Mutating a minibinder against a Myxococcaceae carrier domain

The target is a carrier domain-containing protein from Myxococcaceae.

Target sequence: MDADAKFDEKVLSLLTATLPGPLKQTRITPELSLRKDLGIDSLGVAAFVFRLEDAFGIEIGDLVLAIDVARLDTVGDVLEVSRQIVARARATQGE

Starting binder sequence: MSEFDRFRELIRRIRELADELGRDLRWFIDFLEDALDDFVDRYYELAEDEEDEEEEEEELRRLIRRTLRFLERIIERLAEEVRERRRQ

Backbone model:
């Protein structure tokens, strides 16, 4: 597997950790809606963001103001935004 | 004050700072208001459910406290921008 696929797998596992118990075995695909298909609400998005920080050893800080989290509709959106956040945070921290 | 009251206070402060800076953070404020509603809903769901709620309640409290600390840092950043603008 290439590095992009490994990154995506890690992000999806973090997203799965925010799911309600009945949905934790759901097969997650990029087109699924966070709210309609996965039941992830705004507090769940916050929990995911903090899990992302912990898993990649980064601080998102005010990068959150540059990202319109209200537009995170699908799993594909999450994957794209997560790549941007991790890359930006690591560049700032000299990683 | 309760974590709910503190959360509301921090949202209000962010709105005030955004207005002073002329920054449009409506999308962020709407997101935070939704998150507060979700926190309140989750809290009352745990209060109604008499099963294994102690660990879930502690996780919820940790999440809210981390969110509050994060918002306090955002407020510090915005307040610093206001101070910089006033020096011009």
């Amino acid at each position: 597997m290439d590095a992009d696929a490994k990154f995506d797998e890690k992000v999806l596992s973090l997203l799965t950790a925010t799911l309600p118990g009945p949905l934790k075995q759901t097969r997650i695909t990029p087109e699924l809606s966070l709210r309609k298909d996965l039941g992830i609400d705004s507090l769940g998005v916050a929990a995911f963001v903090f899990r992302l920080e912990d898993a990649f050893g980064i601080e998102i800080g005010d990068l959150v103001l540059a990202i319109d989290v209200a537009r995170l509709d699908t799993v594909g959106d999450v994957l794209e935004v997560s790549r941007q956040i991790v890359a930006r945070a690591r560049a700032t921290q000299g990683e | 004050m309760s974590e709910f009251d503190r959360f509301r206070e921090l949202i209000r402060r962010i709105r005030e700072l955004a207005d002073e800076l002329g920054r449009d953070l409506r999308w962020f404020i709407d997101f935070l208001e939704d998150a507060l509603d979700d926190f309140v809903d989750r809290y009352y769901e745990l209060a109604e459910d008499e099963e294994d709620e102690e660990e879930e309640e502690e996780e919820l409290r940790r999440l809210i406290r981390r969110t509050l600390r994060f918002l306090e840092r955002i407020i510090e950043r915005l307040a610093e921008e206001v101070r910089e603008r006033r020096r011009q």

All structures and binding outcomes here are computed predictions about the interface, and none has been checked by experiment.

1. Q: Binder E50 sits in a loop, with no steady target contact. Which direction does predicted binding move with E50P?

A: Nowhere; it stays flat. Proline makes no lasting contact either, and the loop apparently tolerates its rigidity. The starting design remains the incumbent, the best so far and the base for the next mutant.

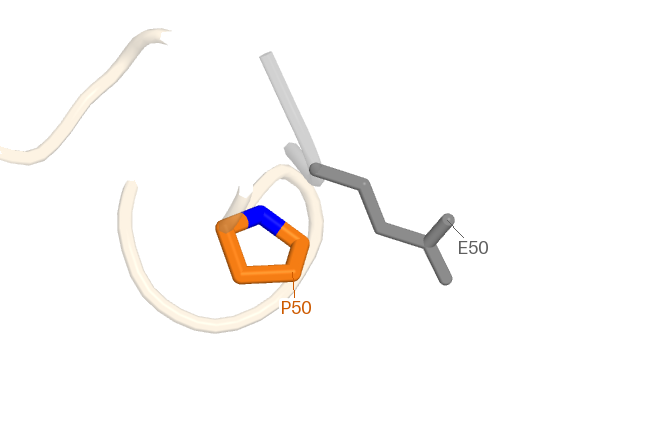
E50P, with the old binder laid onto the new pose and no target residue in range; close-ups show old side chains in gray, new ones in orange and target residues in blue. Throughout, dashed lines are the polar contacts of just the one model drawn; only those that persist from model to model count as bonds in the text.

2. Q: Binder E58, in helix 3, has no regular partner on the target. What does E58R do to predicted affinity?

A: Nothing meaningful. Arginine finds no partner either, which probably explains why reversing the charge matters so little.

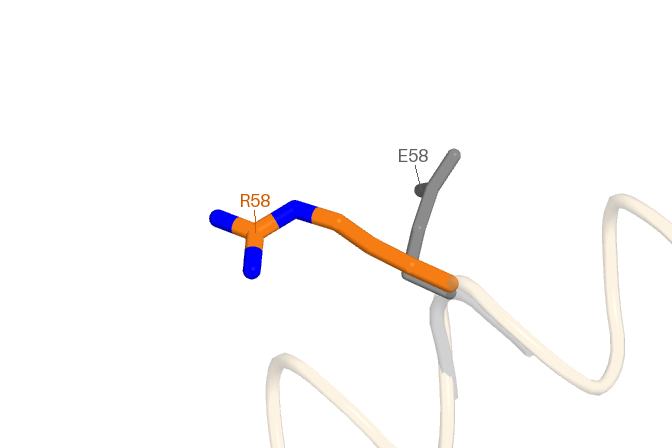
E58R, with no target residue near enough to draw.

3. Q: Binder F31, in helix 2, rests against target S42, V45 and V69. Is the F31V mutant predicted to bind more tightly or more loosely than the incumbent?

A: Neither; it does about as well and is not kept. Valine meets target A70 as the pose shifts. Binder W27 trades target L65 and D68 for R71, while binder F28 trades target V64 for A66 and I67. This rearrangement may offset the missing ring.

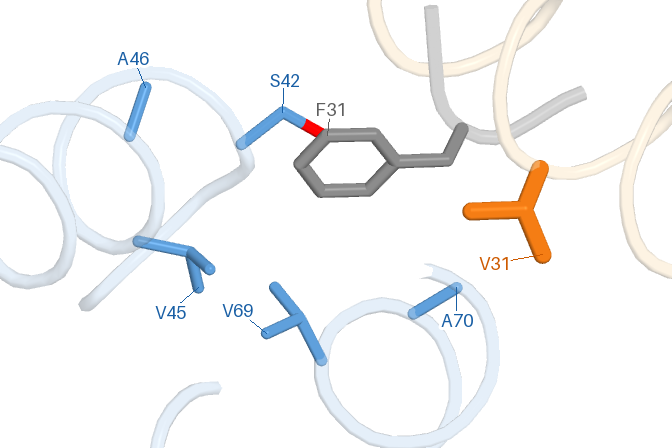
F31V beside target S42, V45, A46, V69 and A70.

4. Q: Binder L60, in helix 3, only grazes target L43. Is L60I likely to hurt the interaction?

A: No, predicted binding stays about the same. Isoleucine grazes the same residue, and binder R42 gains contact with it too. A similar hydrophobic side chain seems to serve equally well at this margin.

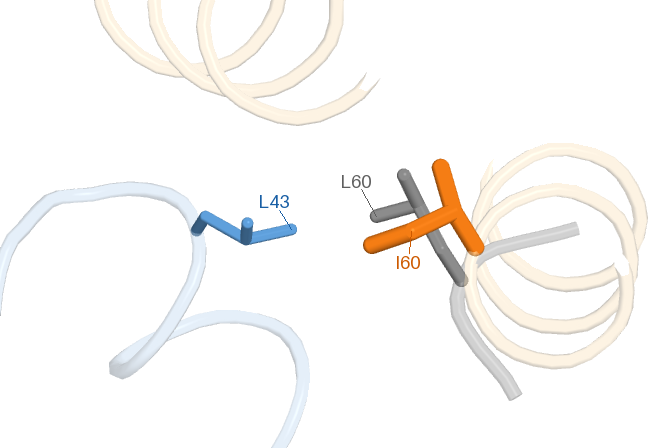
L60I beside target L43.

5. Q: Binder W27, in helix 2, lies against target L65, I67 and D68. Estimate whether W27S improves, impairs or maintains binding.

A: It improves predicted binding, and this mutant becomes the incumbent. Serine gives up the ring's packing and hydrogen-bonds to target D68. A small hydroxyl group plausibly suits that acidic loop residue better than a bulky indole does.

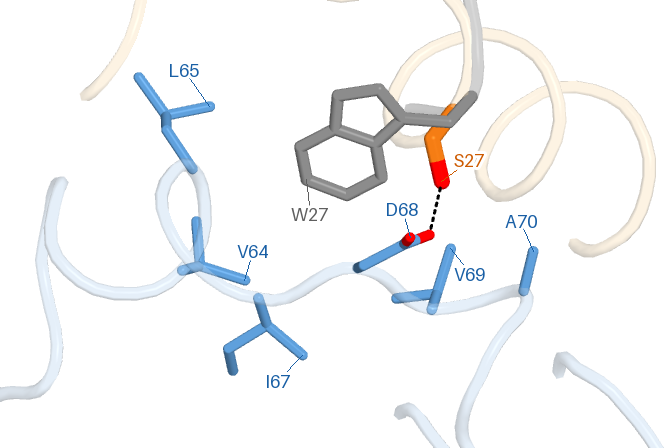
W27S with target L65, I67, D68 and their neighbors.

6. Q: Binder R23, in a loop, brushes target L65. Which way does modelled binding move with R23K?

A: It stays level, so the incumbent stands. Lysine keeps the positive charge but has no steady contact, suggesting that the light touch contributes little.

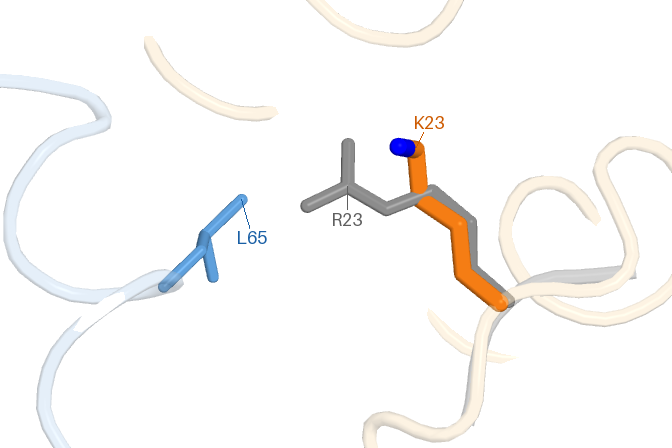
R23K near target L65.

7. Q: Binder L63, in helix 3, nestles against target L43, A47 and F50. What does L63F do to predicted affinity?

A: Lowers it. Phenylalanine keeps those partners and adds target A46, but binder F31 moves from target V69 to A70, and binder I74 loses target D62. The larger ring may fit only by disturbing packing elsewhere.

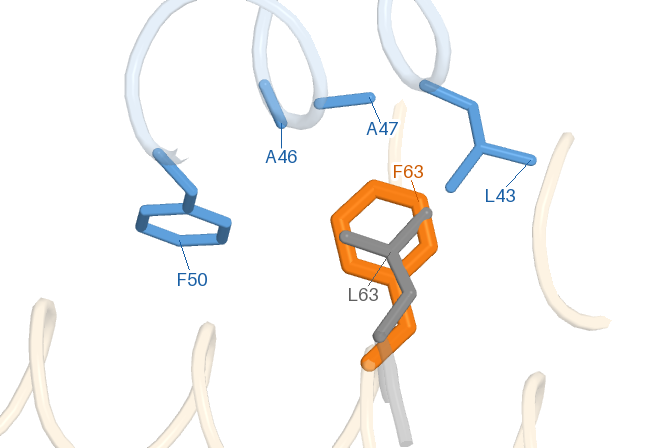
L63F among target L43, A46, A47 and F50.

8. Q: L63E puts an acid in place of the same binder leucine, beside target L43, A47 and F50. Is binding expected to be tighter or looser than the incumbent's?

A: Far looser, in the prediction. Glutamate retains only target A47. Binder R66 loses its salt bridges to target E53 and D54, and binder F70 loses target G61, although helix 2 gains some packing. Burying a charge against this hydrophobic patch is probably costly.

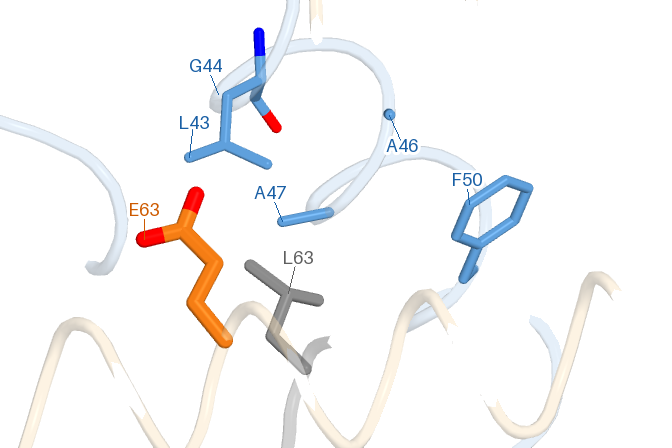
L63E with target L43, G44, A46, A47 and F50.

9. Q: Binder A35, in helix 2, sits against target S42. Is A35P likely to hurt the interaction?

A: Yes, predicted binding suffers greatly. Proline still touches target S42, but binder L25 loses target L65, and binder D38 loses its hydrogen bond to the target L43 backbone. New polar contacts, including a salt bridge from binder R73 to target E53, do not compensate. Proline lacks a backbone NH and probably distorts the helix.

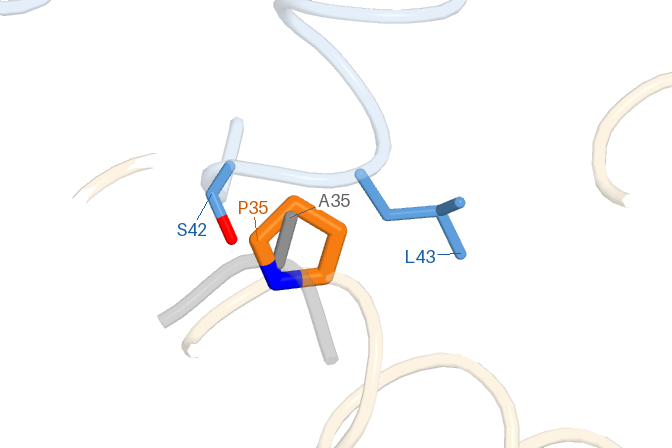
A35P beside target S42 and L43.

10. Q: Binder F70, in helix 3, contacts target F50, G61 and V64. Estimate whether F70H improves, impairs or maintains binding.

A: It impairs modelled binding. Histidine touches target I60 and G61 and hydrogen-bonds to the latter's backbone, but leaves target F50 and V64. The polar bond seems a poor exchange for that hydrophobic packing.

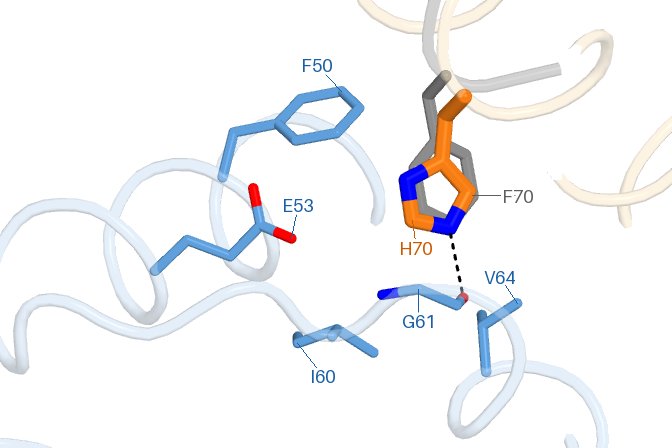
F70H with target F50, E53, I60, G61 and V64.

11. Q: The incumbent still has L63 against target L43, A47 and F50. Which direction does predicted binding move with L63N?

A: Sharply downward. Asparagine holds only target A47, and a salt bridge gained between binder R42 and target D41 does not rescue it. Since a neutral amide fares badly too, the trouble with glutamate likely extends beyond charge to polarity and lost hydrophobic contact.

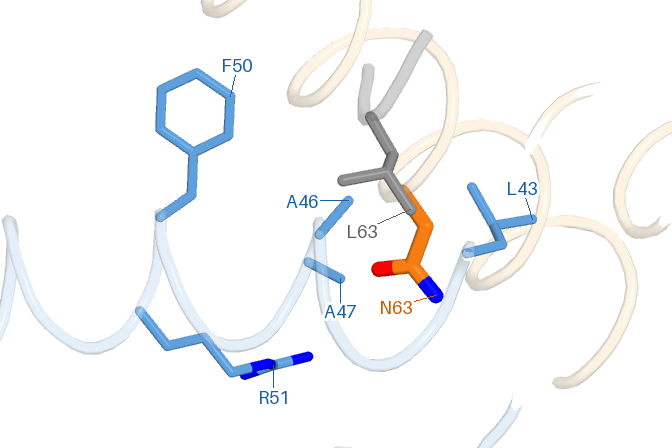
L63N with target L43, A46, A47, F50 and R51.

12. Q: Binder D38, in helix 2, hydrogen-bonds to the backbone of target S42 and L43 while pressing against the like-charged target D41. What does D38Y do to computed affinity?

A: Lowers it greatly. Tyrosine lies against target D41 and S42 without those hydrogen bonds. Binder A35 also loses target S42, and binder I74 loses target D62. The charge conflict is gone, but the ring is probably too bulky for this polar spot.

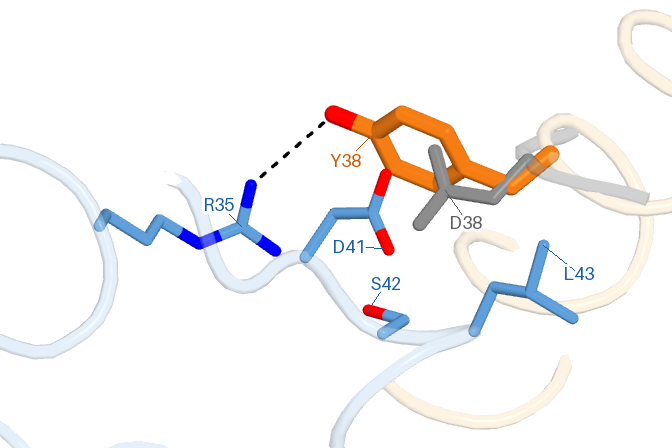
D38Y near target R35, D41, S42 and L43.

13. Q: F70L replaces the binder ring that meets target F50, G61 and V64. Is this mutant predicted to bind more tightly or more loosely than the incumbent?

A: More loosely. Leucine keeps only target F50, and the pose moves. Binder F28 loses target V64 and L65, binder L25 slides from target L65 to L63 and I67, and binder S27 gains a hydrogen bond to target R71. Hydrophobicity alone seems insufficient without the ring's reach.

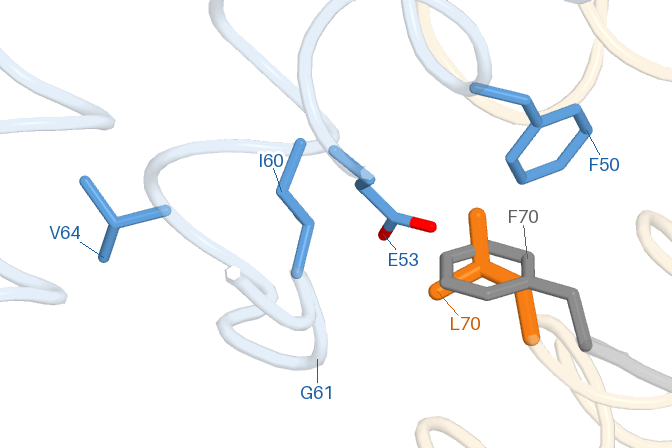
F70L with target F50, E53, I60, G61 and V64.

14. Q: Binder F31 covers target S42, V45 and V69. Is F31H likely to hurt the interaction?

A: Yes, it is predicted to. Histidine keeps the same partners, though binder D38 loses its bond to the target L43 backbone and binder I74 loses target D62. The ring's own contacts do not explain the drop. Since valine is tolerated, albeit before W27S, polarity may matter more here than size.

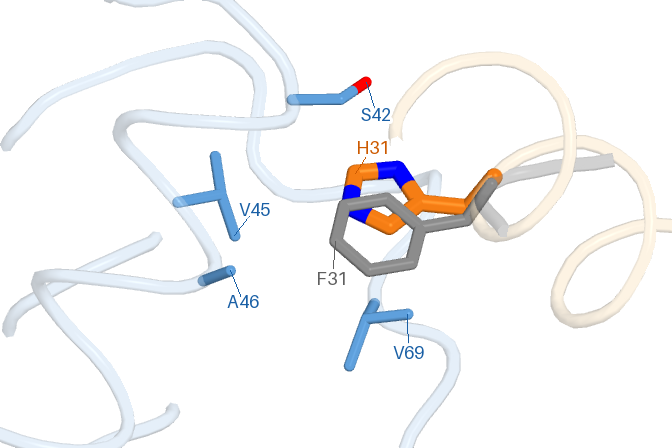
F31H beside target S42, V45, A46 and V69.

15. Q: Binder D38 sits close to the acidic target D41 and bonds to the backbone of target S42 and L43. Estimate whether D38N improves, impairs or maintains binding.

A: It improves predicted binding and joins W27S in the incumbent. Asparagine hydrogen-bonds to target S42 and leans on target L43. Binder D34 and the binder A35 backbone also bond to target S42, and binder L63 reaches target A46. Packing is lost between binder A35 and target S42, and between binder I74 and target D62. The amide probably relieves repulsion from target D41 while, unlike tyrosine, preserving size and hydrogen bonding.

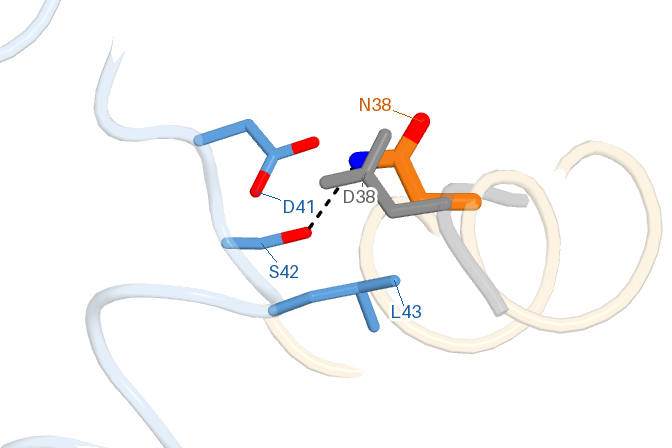
D38N beside target D41, S42 and L43.

16. Q: Binder E53, in helix 3, makes no lasting target contact. Which direction does computed binding move with E53T?

A: It holds steady, and the mutation is not kept. Threonine does not engage the target either, the likely reason for the flat result.

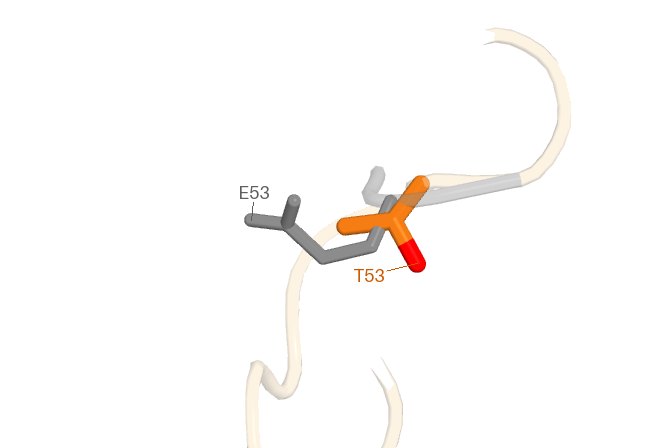
Binder E53T, with no target residue close enough to show.

The best design overall is W27S+D38N, which has a confidently modelled interface and is predicted to bind better than the start.

Final binder sequence: MSEFDRFRELIRRIRELADELGRDLRSFIDFLEDALDNFVDRYYELAEDEEDEEEEEEELRRLIRRTLRFLERIIERLAEEVRERRRQ

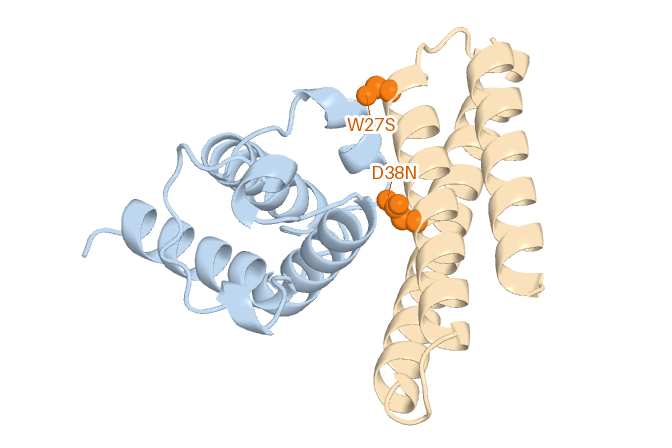
The final complex, with the target in pale blue, the binder in pale orange and the side chains changed by W27S+D38N as orange spheres.

The predictions favor a hydrophobic center with small polar side chains beside it. Binder position 63 does best with leucine against target A47 and F50, and position 70 with phenylalanine spanning target F50, G61 and V64. Binder position 31 favors a nonpolar residue near target V45 and V69. Alongside these, the models prefer serine at binder 27 for target D68, and neutral asparagine at binder 38 for target S42.

The final model also sets binder L25, F28 and I74 against target L65. Binder R66 forms salt bridges with target E53 and D54, binder R73 with target E59, and binder R77 with target D62. No mutant tests these positions.

On the binder, the predictions argue against polar residues or a larger ring at 63, histidine at 31 or 70, leucine at 70, proline within the helix at 35, and a bulky ring or negative charge at 38, next to target D41.